# Editing a nanobody against PhnH

How can a binder cover exposed hydrophobic side chains while accommodating the charges beside them? That is the problem at this site on PhnH, a subunit of alpha-D-ribose 1-methylphosphonate 5-triphosphate synthase from an unclassified Variovorax, where phenylalanines, leucines and prolines lie among aspartates and arginines.

Target sequence: MSAVLSDLGLAWEHPVHGAQQTFRVLLAAMSHPGRVYSLPPAAIAGVQPPSVSDGHAMSIAATVSLLTLLDAESSVHFAGPQDASALAGYFRFHCGVRTVSLDQSQFAYGRGSHVDGESCERMQQGSDTAPQDGATLVLDVDGLAMHAQKGEVQVLRARGPGVQTQSVLSVRGSLPALWRWRAQQGDAFPRGIDLLLCSGDHVAAIPRSTLLALETPPCI

Starting nanobody: DVQLVESGGGLVQAGGSLGLSCAASGTISNVYNVGWYRQAPGKQREMVATSFPGDFTFYADSAKGRFTISRDNAKNTVYLQMNSLKPEDTAVYYCNYMLRPRPFRRKGYWGQGTQVTVSS

All structures and binding changes here are computed rather than measured. Every edit is in the nanobody, and numbering runs sequentially along each chain, not by an antibody scheme.

## Arg102Val and Phe104Tyr

Q: What do these two CDR3 edits do to the starting design?

A: They are predicted to weaken binding greatly. Originally, Arg102 rests on the target's Phe23, and Phe104 nestles among target residues Met30, Leu69, Thr136, Asp194 and Leu196. A hydroxyl may suit that largely hydrophobic pocket poorly, but the mutant cannot be placed reliably, and either edit could be responsible.

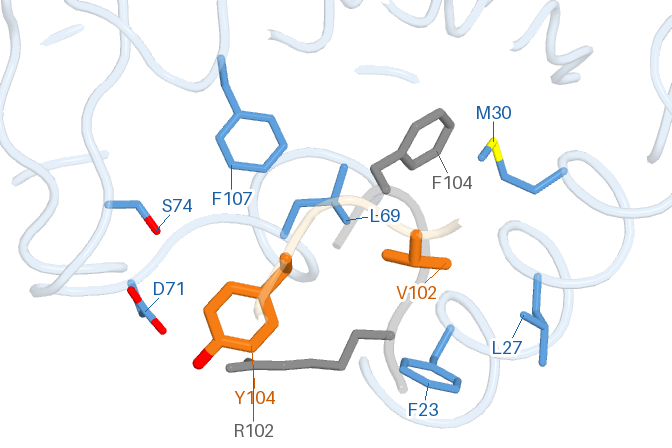
Phe104Tyr and Arg102Val overlaid on the earlier pose, with old side chains gray, new ones orange, and target residues including Phe23, Met30 and Leu69 blue. Throughout, dashed lines are the polar contacts of just the one model drawn; a bond that most other predictions lack is treated as absent in the text.

## Asn33Tyr and Thr50Gln

Q: How do larger side chains fare in CDR1 and CDR2?

A: The mutant comes out far behind in the prediction, with no dependable pose. Thr50 lay against the target's Phe189, which Asn33 only grazed. Enlarging both may crowd that ring.

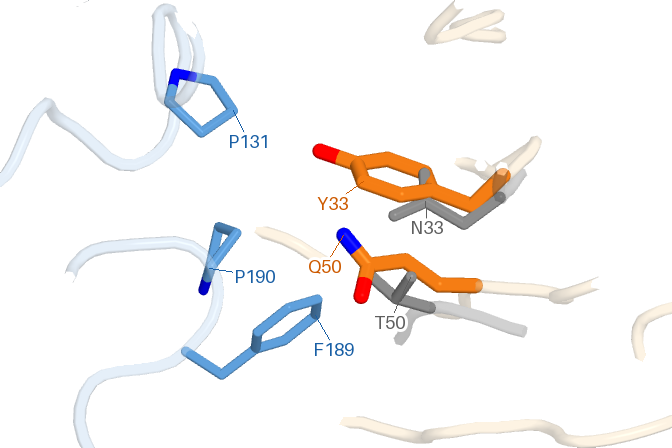
Thr50Gln and Asn33Tyr beside target Pro131, Phe189 and Pro190.

## Phe58Arg and Arg100Phe

Q: What if CDR2 and CDR3 trade a ring and a charge?

A: Predicted binding is about unchanged, and the edits are not kept. Arg58 retains contact with target Phe189 and exchanges packing on Ser209 for a hydrogen bond to the Gly186 backbone. Phe100 gives up a hydrogen bond to target Ser31 but covers Leu27 and Met30. Gains and losses may cancel.

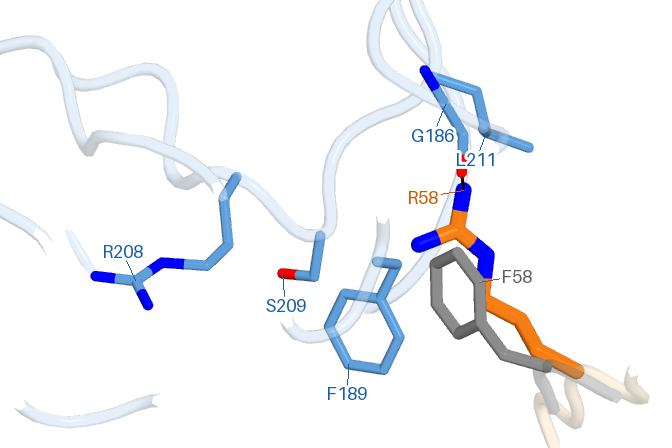
Phe58Arg near target Gly186, Phe189 and Ser209.

## Tyr32Asn and Arg100Ile

Q: What follows from shortening these CDR1 and CDR3 residues?

A: The pair is predicted to diminish binding sharply. Tyr32 and Arg100 hydrogen-bonded to target Ser209 and Ser31, respectively. Both bonds may be lost, though the new interface is too uncertain to tell.

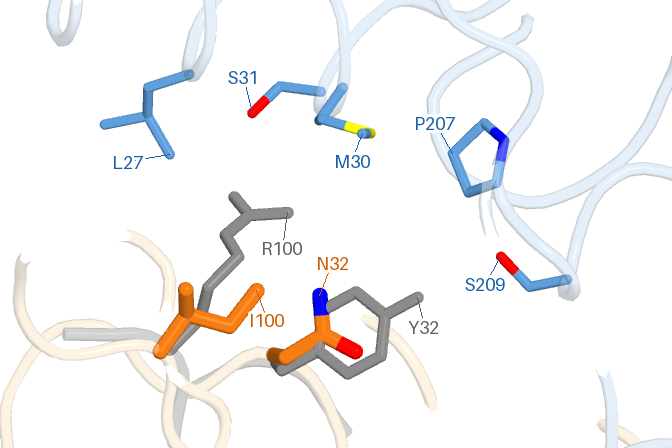
Arg100Ile and Tyr32Asn with target Ser31 and Ser209.

## Phe56Gly and Met98Leu

Q: How does glycine in CDR2 combine with leucine in CDR3?

A: This mutant falls far behind in the prediction and lacks a credible pose. Phe56 covered target Gly160, Pro161 and Leu211, while Met98 met Pro131. Removing the ring plausibly uncovers its patch, but leucine could also contribute.

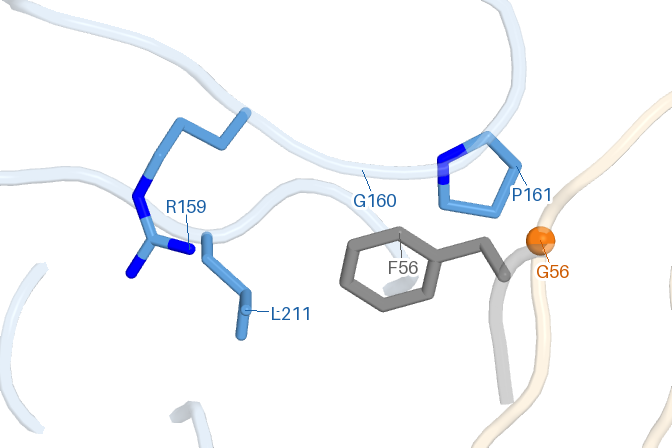
Phe56Gly beside target Gly160, Pro161 and Leu211.

## Phe58Ile and Arg105Tyr

Q: What about isoleucine in CDR2 with tyrosine in CDR3?

A: Much weaker binding is predicted. The edits remove a ring lying on target Phe189 and Ser209, and an arginine that hydrogen-bonds to target Ser74 and leans on Phe107. Without a trustworthy pose, the cause stays open.

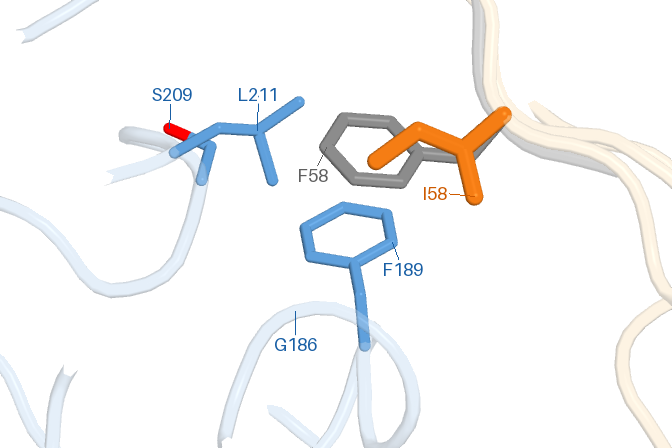
Phe58Ile overlaid on the earlier pose near target Phe189 and Ser209.

## Phe52Ser and Phe56Trp

Q: What happens when one CDR2 ring goes and another grows?

A: Predicted binding diminishes steeply, and the mutant's placement is uncertain. Both phenylalanines touched target Pro161, with Phe52 also reaching Phe189 and Ser209. Serine may leave a gap that tryptophan cannot fill from its position.

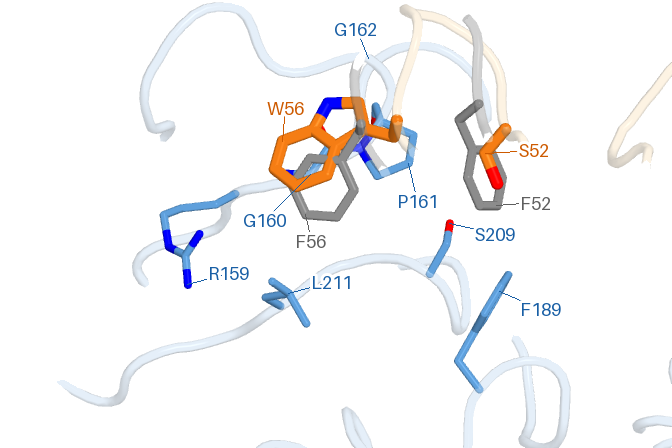
Phe56Trp and Phe52Ser around target Pro161, Phe189 and Leu211.

## Phe58Lys and Arg100Phe

Q: How does lysine at 58 pair with phenylalanine at 100?

A: The mutant comes out behind in the prediction. Lys58 reaches target Gly186 and Phe189 as arginine did, but Phe100 covers only Met30, and the binder's Tyr37 and Met47 lose contacts with target Asp128. New contacts, including a salt bridge from Arg105 to target Asp71, apparently do not compensate.

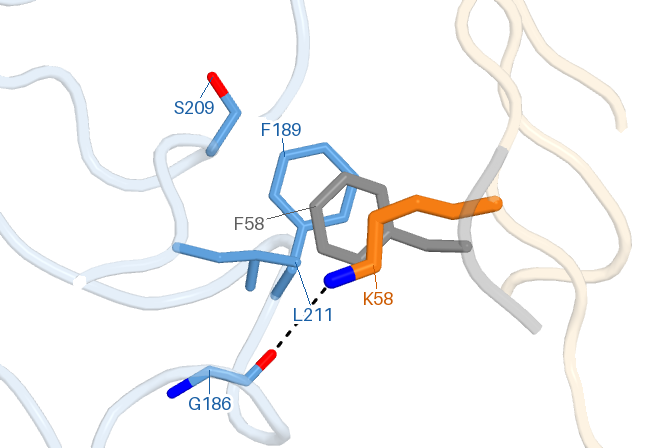
Phe58Lys near target Gly186 and Phe189.

## Phe56Val and Phe104Met

Q: Can nonaromatic hydrophobic residues replace these CDR2 and CDR3 rings?

A: Together they are predicted to weaken binding severely, leaving no reliable pose. The rings occupied separate target patches, around Pro161 and Met30. Hydrophobicity without the same size and shape may be insufficient at one or both.

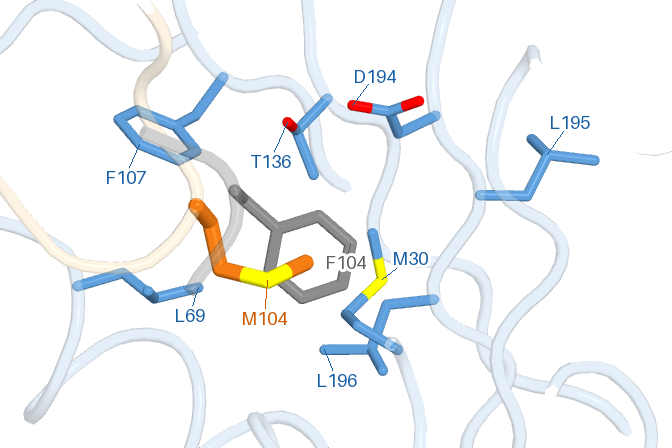
Phe104Met among target Met30, Leu69 and Leu196.

## Ile28Thr

Q: Does a more polar residue matter at this CDR1 position?

A: The mutant comes out about level in the prediction and is not kept. Neither side chain makes lasting contact with the target, which probably explains why.

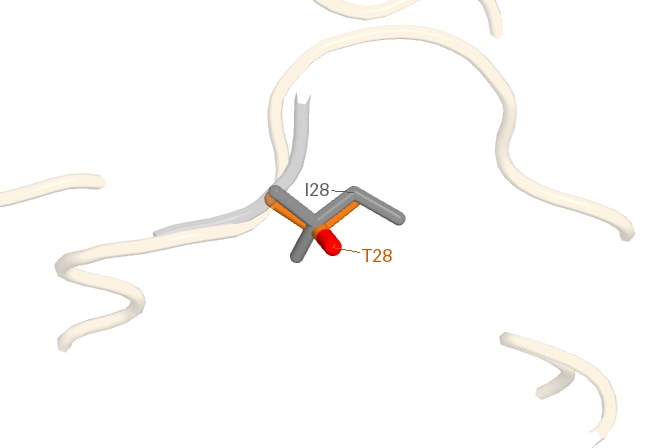
Ile28Thr, with no target residue close enough to draw.

## Asn33Tyr

Q: What does this CDR1 edit do alone?

A: It is predicted to weaken binding. Tyrosine packs against target Phe189, which asparagine merely brushed, and the binder gains polar contacts with target Asp128, Leu69 and Asp71. These added contacts do not explain the loss.

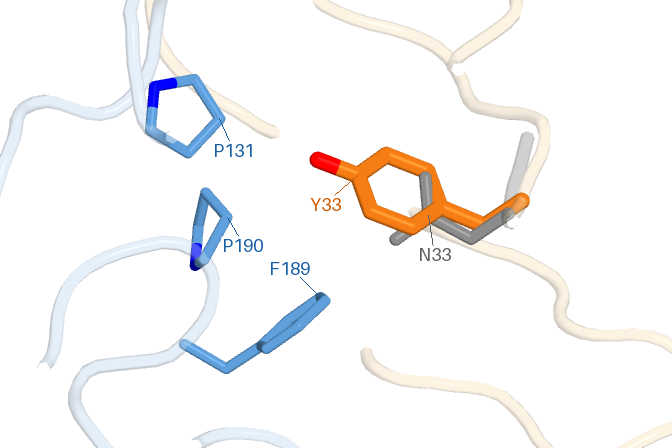
Asn33Tyr beside target Pro131, Phe189 and Pro190.

## Arg102Gly

Q: What does removing this CDR3 side chain do?

A: It is predicted to strengthen binding, and the mutant becomes the best design so far. Arginine lay against target Phe23, which glycine hardly reaches. Glycine's backbone freedom may help the loop settle, or shedding a charge beside a hydrophobic helix may help.

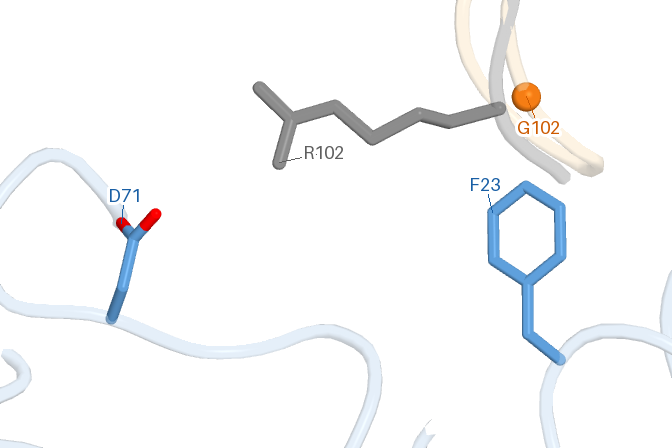
Arg102Gly near target Phe23 and Asp71.

## Phe52Ile and Gly102Tyr

Q: How does the Gly102 design respond to these CDR2 and CDR3 edits?

A: The mutant lands far behind in the prediction, with its pose unresolved. Isoleucine may fit target Pro161, Phe189 and Ser209 less well than a flat ring, and tyrosine may undo glycine's benefit near target Phe23.

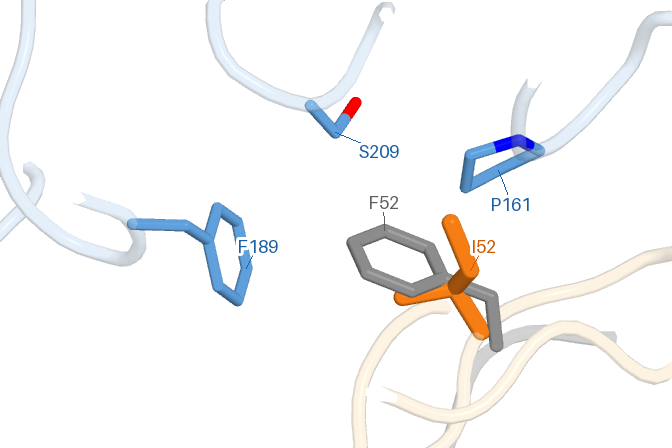
Phe52Ile overlaid on the earlier pose beside target Pro161, Phe189 and Ser209.

## Asn33Tyr and Val34Met

Q: What do these neighboring CDR1 edits do alongside Gly102?

A: They are predicted to boost binding, and both are carried forward. Tyr33 again turns a glancing contact with target Phe189 into packing, and the binder's Tyr37 gains a hydrogen bond to the backbone of target Asp128. Position 34 has no stable target contact before or after. Since Asn33Tyr alone fell behind, the gain seems to depend on Met34, the Gly102 background or both.

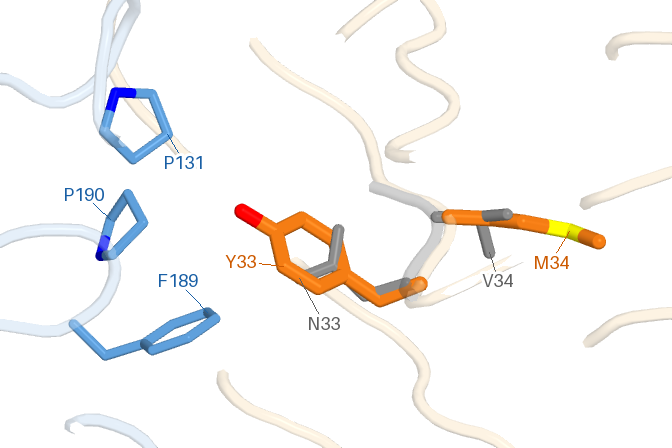
Asn33Tyr and Val34Met with target Pro131, Phe189 and Pro190.

## Asp55Gly and Arg100Met

Q: What happens when CDR2 and CDR3 each lose a charge?

A: The mutant comes out ahead in the prediction and is now the best design so far. Met100 replaces arginine's hydrogen bond to target Ser31 with packing on Met30, plausibly suiting that hydrophobic helix. Neither residue at 55 holds a target contact, though glycine might ease the CDR2 turn. Either edit could supply the gain.

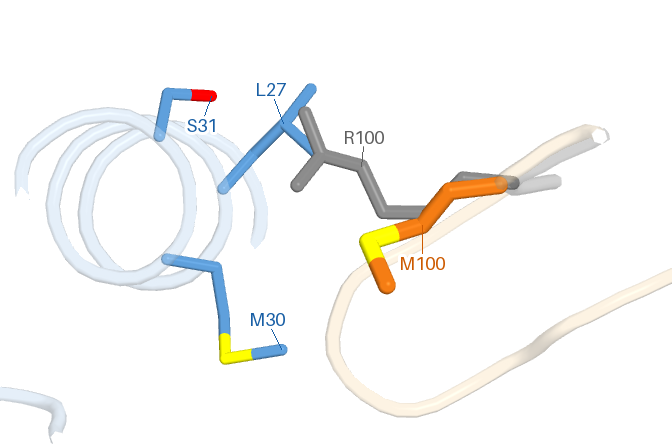
Arg100Met beside target Leu27, Met30 and Ser31.

## Tyr33Asn and Phe58Leu

Q: What if position 33 reverts while 58 becomes leucine?

A: The edits are predicted to diminish binding. Asn33 only skims target Phe189, while Leu58 keeps that contact but loses phenylalanine's reach to target Pro161 and Ser209. Thinner coverage may outweigh new framework contacts with target Pro190 and Thr129.

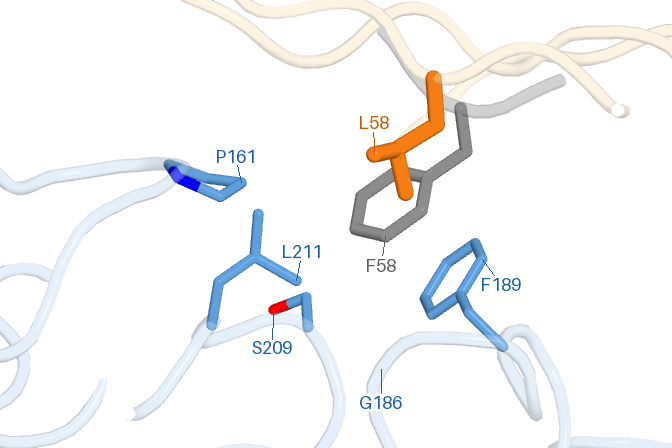
Phe58Leu near target Pro161, Phe189 and Ser209.

## Ser29Glu and Phe58Arg

Q: How do new charges in CDR1 and CDR2 fare?

A: This mutant comes out behind in the prediction. Position 29 makes no persistent target contact either way. Arg58 keeps target Phe189 and bonds to the Gly186 backbone but leaves Pro161 and Ser209, while the framework loses its hold on target Asp128. Those losses may be responsible, though Glu29 cannot be excluded.

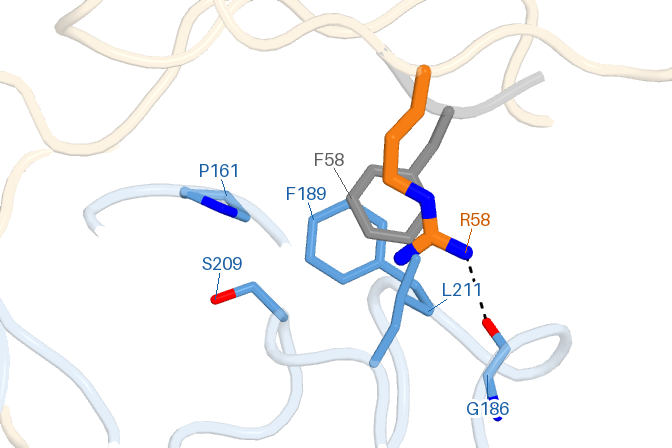
Phe58Arg with target Pro161, Gly186, Phe189 and Ser209.

## Asn33Tyr, Val34Met, Asp55Gly, Arg100Met and Arg102Gly together

The best design overall carries these five edits and comes out far ahead of the start in the prediction, with a confidently modelled interface.

Final sequence: DVQLVESGGGLVQAGGSLGLSCAASGTISNVYYMGWYRQAPGKQREMVATSFPGGFTFYADSAKGRFTISRDNAKNTVYLQMNSLKPEDTAVYYCNYMLMPGPFRRKGYWGQGTQVTVSS

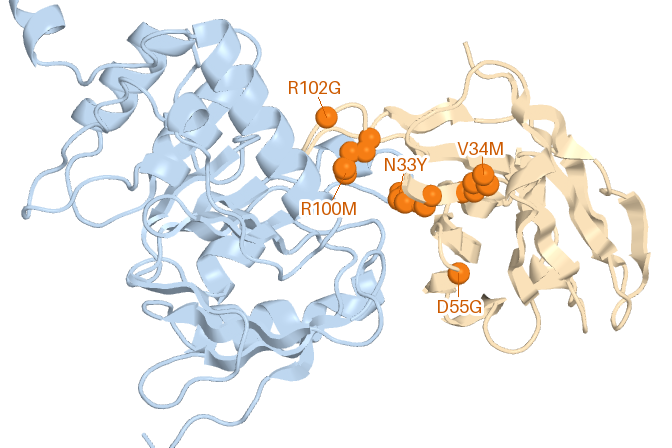
The final complex, with the target pale blue, the binder pale orange and side chains that differ from the start as orange spheres.

The predictions favor aromatic rings at binder positions 52, 56 and 58, spread over the target's Pro161, Phe189 and Leu211. Small Thr50 also meets target Phe189, as does Tyr33, which is favored only in the company of Met34 and Gly102.

In CDR3, they favor hydrophobic Met100, Pro103 and Phe104 against the target's helical surface from Phe23 to Met30, with glycine at 102. The binder's Met98 covers target Pro131, and Arg106 forms a salt bridge with target Asp194. Framework residues Tyr37, Arg45, Met47 and Trp110 hold the target's Asp128–Thr129 loop, although they, Pro103 and Arg106 are untested by edits.

The predictions argue against replacing the interface phenylalanines or enlarging positions 33 and 50 together, with the caution that this evidence comes from paired edits. Added contacts alone are an unreliable guide to stronger predicted binding.